# Reshaping a nanobody against a BlaI/MecI/CopY family regulator

A helical glutamate, touched by two loops of the starting nanobody, marks the binding site on this target, a BlaI/MecI/CopY family transcriptional regulator from Eubacteriales. All structures and effects on binding described here are a prediction model's plausible guesses, not measurements.

Target sequence: MEGTKENDVAHLFKKDLAARRWQAGQFSIRCKGVVPLMKRKKAHQLTNSELILMEILWQADHPLCRPEIISAAVNERGEPLFAVSSFHLLVNELLEKGYIKVTNGTGRGRKHARSYAPTLTRNQHFALQIVQSGNFAPMDIPDIVCSLLQYAKVDDASMVLHKIEEQAEQVTAAY

Starting nanobody: EVQLVESGGGVVQPGGSLRLSCVASRITRTINLLAWYRQTPGNQRDWLATITLDGLTSYADSVKGRFTVSRDNAKNTVYLQMNSLRPEDTALYYCRDLTFGYWGQGTLVTVSS

Numbering is sequential along each chain, not by an antibody scheme, and residues belong to the nanobody unless assigned to the target. The glutamate, target Glu68, meets Leu33 of CDR1 and Thr50, Thr52 and Ser58 of CDR2. Framework Trp47 lies against target His62, while CDR3 reaches from target Gln59 to target Glu76. Each variant is made from and compared with the baseline, the best design so far.

## Variant 1

Thr99→Pro changes a CDR3 residue that rests on target Ala72. The modelled interaction gets stronger, and this variant becomes the baseline. Proline keeps that contact while the nanobody shifts, giving Arg29 a salt bridge to target Glu76 but costing Asn32 a hydrogen bond. The ring may hold CDR3 in a favorable shape.

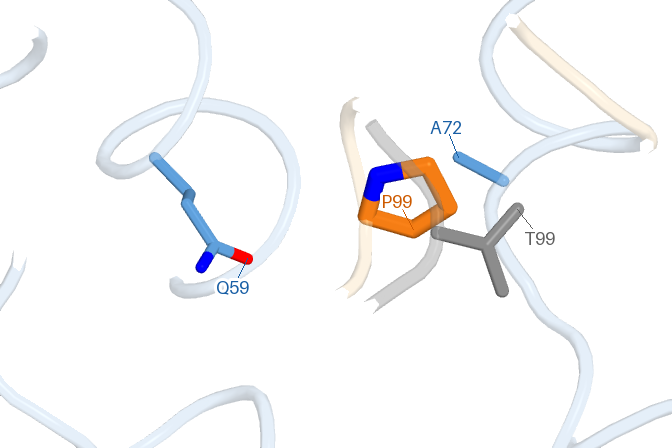
Thr99→Pro beside target Gln59 and Ala72, with the old side chain gray, the new one orange and target residues blue. In every panel, a dashed line is a polar contact in that particular model; the text follows the consensus of the predictions, so the two can differ.

## Variant 2

In CDR2, Thr52→Leu replaces a side chain lying against target Glu68 and Ser71. The edit is expected to reduce affinity and is dropped. Leucine touches target Pro67 and Glu68, but the Arg29 salt bridge disappears, suggesting that extra bulk here disturbs the neighboring CDR1.

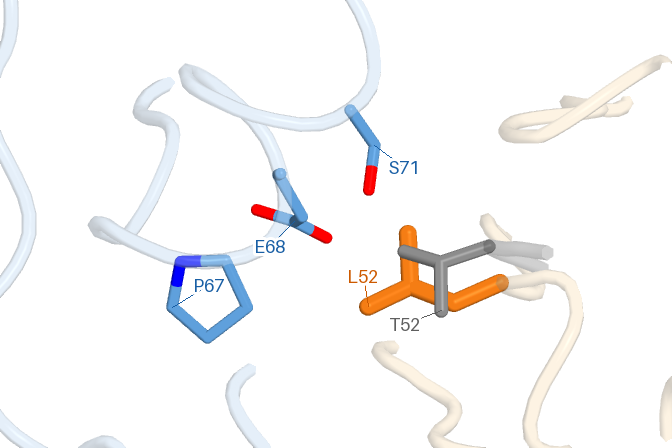
Thr52→Leu with target Pro67, Glu68 and Ser71.

## Variant 3

Tyr59→Leu + Pro99→Leu alters a CDR2 tyrosine that grazes target Thr106 and Gly107, and the proline on target Ala72. Predicted binding becomes far weaker, so the baseline stands. The model finds no reliable placement for the nanobody, leaving no contacts to interpret. Losing proline's rigidity is one possible cause.

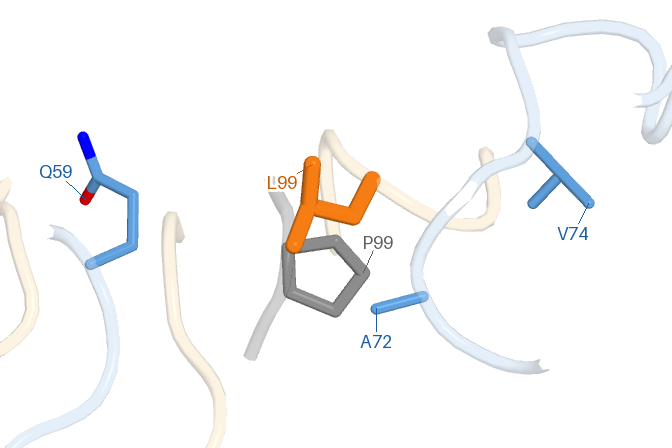
Pro99→Leu with target Gln59, Ala72 and Val74.

## Variant 4

Tyr59→Phe + Arg96→Lys changes the same peripheral tyrosine and a CDR3 arginine hydrogen-bonded to the backbone of target Gln59. Expected affinity is essentially unchanged, and neither edit is kept. Phe59 makes no lasting contact, while Lys96 preserves the bond. Either long, positively charged donor apparently serves.

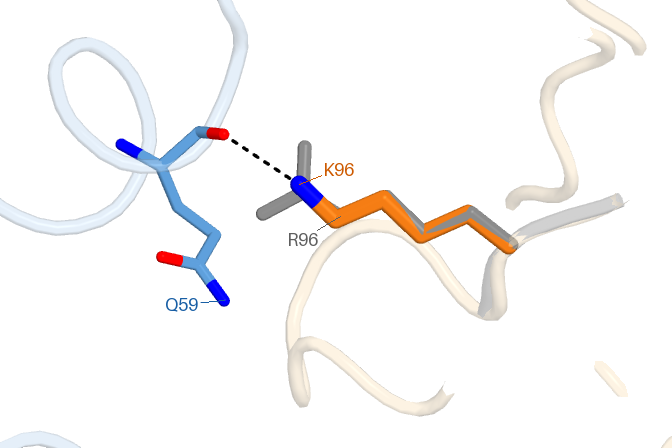
Arg96→Lys beside target Gln59.

## Variant 5

Pro99→Val + Phe100→Arg replaces the proline on target Ala72 and a ring that contacts target His11, Val74, Asn75 and Glu76. The modelled interaction gets weaker, and both edits are discarded. Val99 still meets target Ala72 and adds a backbone hydrogen bond to target Gln59, but Arg100 only brushes the surface and the Arg29 salt bridge is lost. Reduced aromatic packing probably contributes.

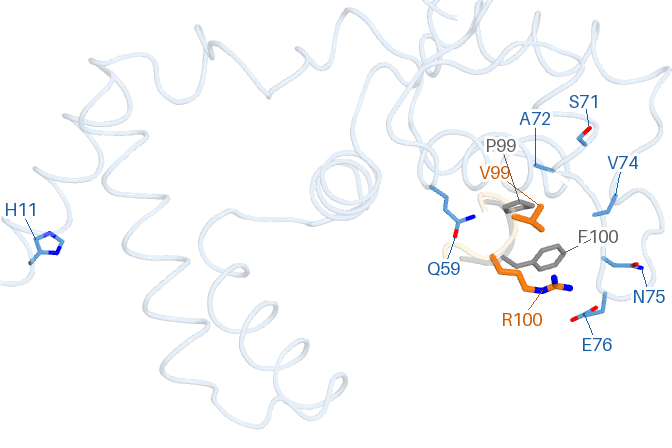
Pro99→Val + Phe100→Arg with target Gln59, Ala72, Val74, Asn75 and Glu76.

## Variant 6

Phe100→Tyr adds a hydroxyl to the ring lying along target Val74, Asn75 and Glu76. This is expected to reduce affinity greatly, so phenylalanine stays. Tyrosine hydrogen-bonds to the backbone of target Val74, but the nanobody moves and Arg29 loses its hydrogen bond and salt bridge to target Glu76. Accommodating the hydroxyl seems to cost more than its bond repays.

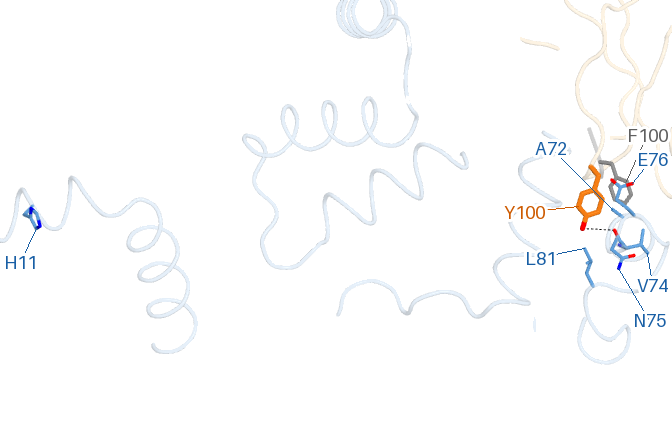
Phe100→Tyr with target His11, Val74, Asn75 and Glu76.

## Variant 7

Arg96→Pro + Gly101→Val edits two CDR3 residues at target Gln59: the arginine bonds to its backbone, and the glycine skims it. The computed interaction is much weaker, and the baseline is retained. Neither new residue holds a steady contact, and the nanobody shifts. Proline cannot donate the hydrogen bond, and either edit could distort the loop.

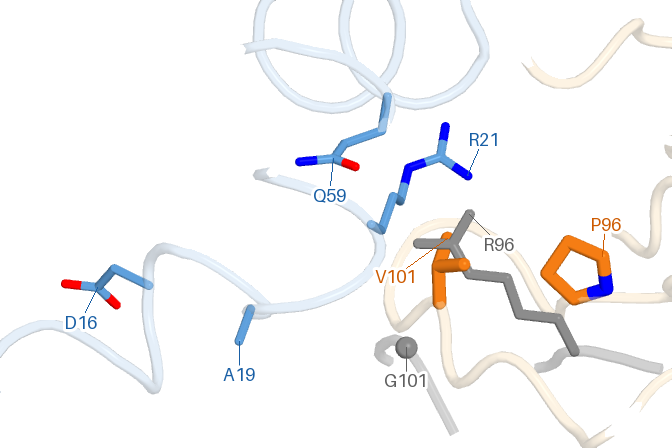
Arg96→Pro + Gly101→Val with target Asp16, Ala19, Arg21 and Gln59.

## Variant 8

Leu33→Arg + Tyr102→Arg replaces the leucine against target Glu68, Ser71 and Ala72, and a CDR3 tyrosine hydrogen-bonded to target Glu76. Predicted affinity falls sharply, and the pair is rejected. No dependable binding arrangement emerges. Despite the nearby glutamate, position 33 may lack room for a long, charged side chain, although the two edits are not separated here.

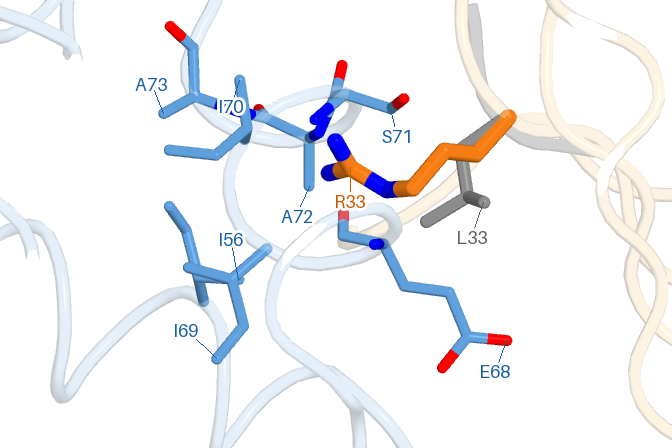
Leu33→Arg with target Glu68, Ser71 and Ala72.

## Variant 9

Thr52→Gln + Pro99→Leu changes the threonine touching target Glu68 and Ser71 and the proline touching target Ala72. The modelled interaction gets far weaker, leaving the baseline in place. The complex is too uncertain to show why. Both variants containing Leu99 fare this way, which casts suspicion on it, but each carries a second edit.

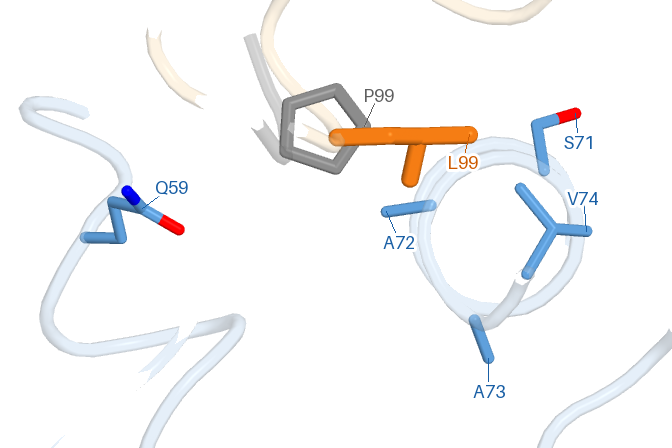
Pro99→Leu with target Gln59, Ser71, Ala72 and Val74.

## Variant 10

Ser58→Asp + Gly101→Arg alters a hydrogen-bond partner of target Glu68 and the glycine near target Gln59. A large loss of affinity is predicted, and neither edit is adopted. In the shifted complex, Asp58 sits close to target Glu68, while Arg101 contacts target Gln59 but approaches target Arg122. Each edit brings like charges together, so repulsion is a likely explanation.

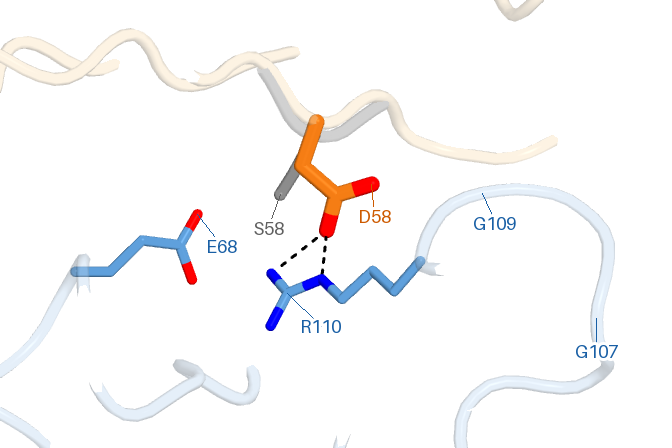
Ser58→Asp with target Glu68, Gly107 and Arg110.

## Variant 11

Tyr102→Thr shortens the side chain that hydrogen-bonds to target Glu76. The modelled interaction stays about as strong, and the baseline keeps tyrosine. Thr102 has no persistent contact, so that bond appears dispensable. This points toward Arg33 as the problem in variant 8, without clearing Arg102.

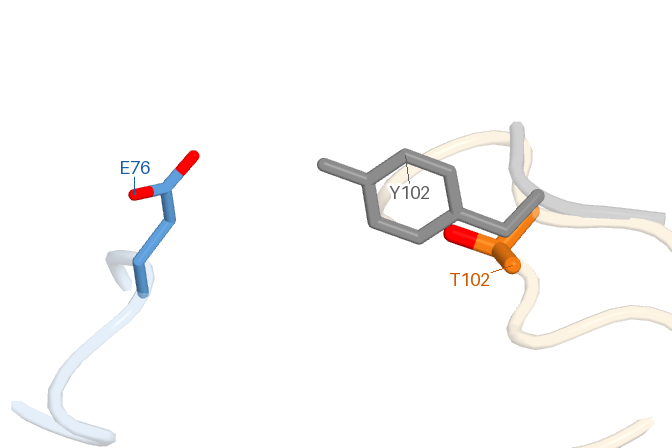
Tyr102→Thr beside target Glu76.

## Variant 12

Gly101→Ile + Tyr102→Trp enlarges the glycine skimming target Gln59 and the tyrosine bonded to target Glu76. Together they are expected to reduce affinity and are set aside. Ile101 lies against target Gln59, but Trp102 finds no steady partner and the Arg29 salt bridge breaks. The added bulk may unsettle contacts beyond CDR3.

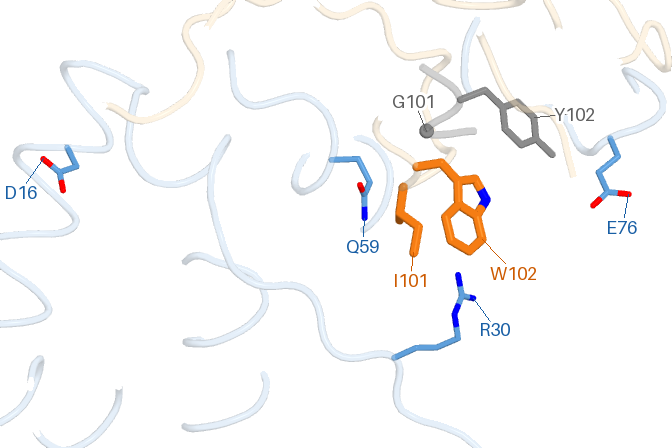
Gly101→Ile + Tyr102→Trp with target Gln59 and Glu76.

## Variant 13

Leu56→Tyr + Ser58→Thr changes a CDR2 leucine resting on target Pro67 and the serine bonded to target Glu68. The pair is expected to enhance affinity, and both edits join Pro99 in the baseline. Tyr56 covers target Cys65 and Pro67, while Thr58 keeps the hydrogen bond and also presses against the glutamate. Broader packing with polar pairing intact plausibly explains the gain, though neither edit can be credited alone.

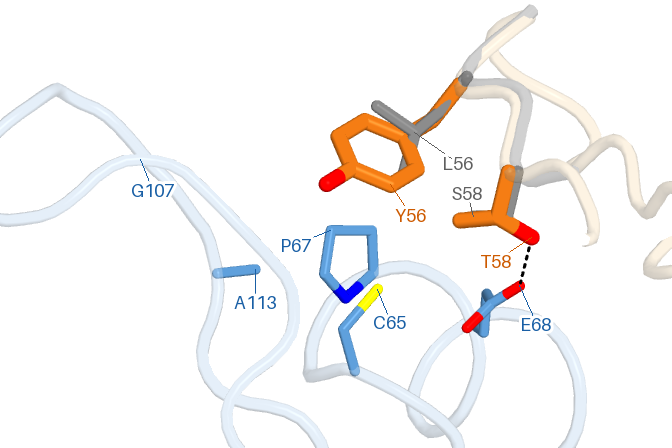
Leu56→Tyr + Ser58→Thr with target Cys65, Pro67 and Glu68.

## Variant 14

Thr50→Val + Gly101→Glu replaces a CDR2 threonine hydrogen-bonded to target His62 and the glycine beside target Gln59. Binding weakens in the model, so neither is carried forward. Val50 touches target Glu68, and Glu101 forms a salt bridge with target Arg20. Valine resembles threonine in shape but lacks its hydroxyl, and the lost bond may outweigh the new charge pair.

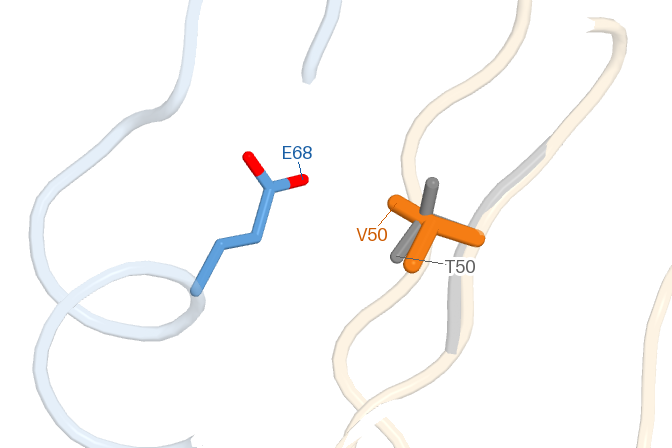
Thr50→Val beside target Glu68.

## Variant 15

Leu33→Gly removes the side chain now touching target Glu68 and Ser71. The modelled interaction gets much weaker, and leucine is retained. The nanobody can no longer be placed with confidence. This lone edit suggests that Leu33 anchors the interface, whether by filling space against the helix or by keeping CDR1 less flexible than glycine would.

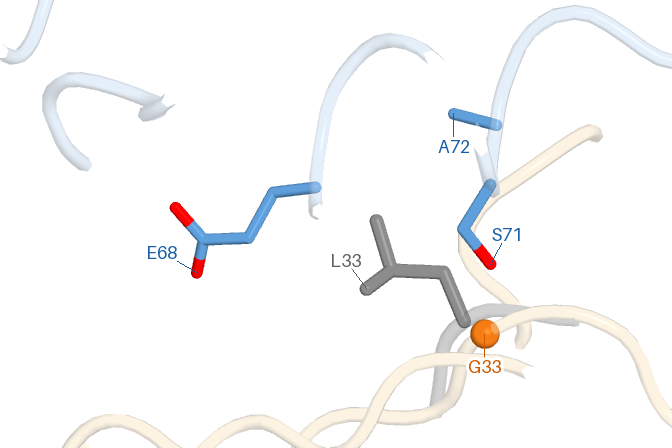
Leu33→Gly with target Glu68, Ser71 and Ala72.

## Variant 16

Asn32→Pro + Gly101→Asn edits a CDR1 residue against target Val74 and the glycine grazing target Gln59. Predicted affinity rises, making this the new baseline. Pro32 keeps its neighbor and gains a backbone hydrogen bond to target Ser71, Asn101 settles against target Gln59, and Thr28 bonds to the backbone of target Glu76. Proline may preorganize CDR1, but its share cannot be separated from that of Asn101.

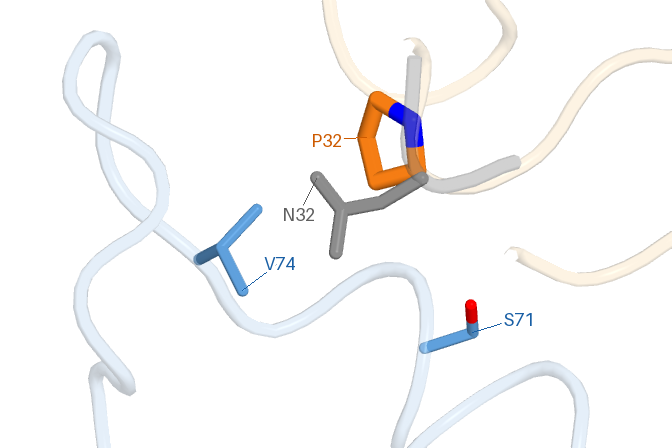
Asn32→Pro with target Ser71 and Val74.

## Variant 17

Leu98→Arg + Phe100→His changes the leucine on target Gln59 and Ala60 and the ring along target Val74, Asn75 and Glu76. The combination is expected to reduce affinity severely and is not kept. The model yields no trustworthy complex to inspect. Making both hydrophobic residues polar may deprive CDR3 of much of its packing.

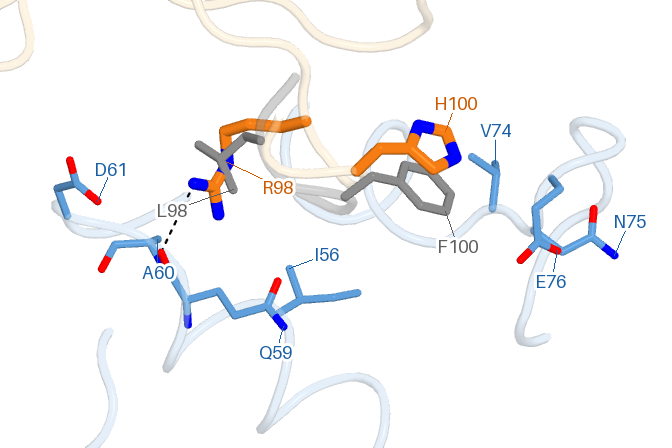
Leu98→Arg + Phe100→His with target Gln59, Ala60, Val74, Asn75 and Glu76.

## Variant 18

Leu33→Val + Tyr56→Trp shortens the leucine now on target Glu68 and Ala72 and enlarges the ring on target Cys65 and Pro67. The computed interaction gets weaker, and the baseline holds. Trp56 keeps the same partners, whereas Val33 touches target Ser71 and Ala72 but not the glutamate. Thr28 and Pro32 lose hydrogen bonds, although Tyr37 and Leu98 gain them. The shorter residue may reseat CDR1, but tryptophan could also contribute.

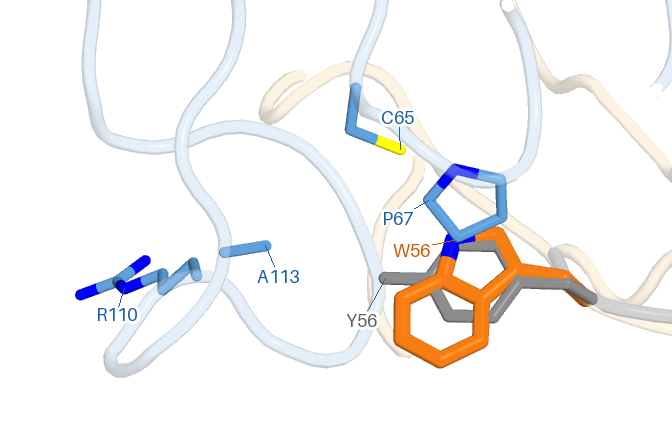
Tyr56→Trp with target Cys65, Pro67, Arg110 and Ala113.

## The resulting design

The best design is variant 16, carrying Asn32→Pro + Leu56→Tyr + Ser58→Thr + Thr99→Pro + Gly101→Asn. Its modelled interaction is far stronger than that of the starting nanobody, and its interface is confidently predicted.

Final sequence: EVQLVESGGGVVQPGGSLRLSCVASRITRTIPLLAWYRQTPGNQRDWLATITLDGYTTYADSVKGRFTVSRDNAKNTVYLQMNSLRPEDTALYYCRDLPFNYWGQGTLVTVSS

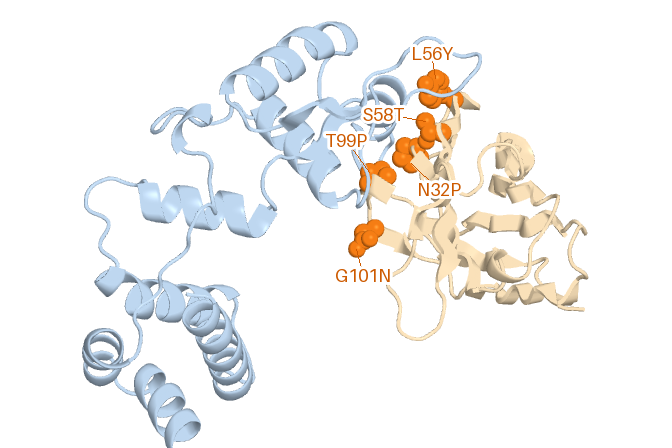
The whole final complex, with the target pale blue, the nanobody pale orange and side chains that differ from the start as orange spheres.

## What this target wants from a binder

Around target Glu68, the predictions favor leucine at nanobody position 33 and small hydroxyl-bearing residues at 50, 52 and 58. Tyr56 extends this patch over target Cys65 and Pro67, while Trp47 and Thr50 hydrogen-bond to target His62.

In CDR3, they favor arginine or lysine at 96 for the backbone of target Gln59, proline at 99, phenylalanine at 100 and probably a hydrophobic residue at 98. Pro32 and Asn101 are favored as a pair, while Tyr59 and Tyr102 appear less important. The salt bridge from Arg29 to target Glu76 seems worth preserving, since many variants with weaker predicted binding lose it.

The predictions argue against removing the side chain at 33, enlarging 52 or adding a hydroxyl at 100. Paired edits also warn against proline at 96, leucine at 99 and like charges near target Glu68 or Arg122. Overall, they favor restrained loops and modest added packing that leaves the central polar contacts intact.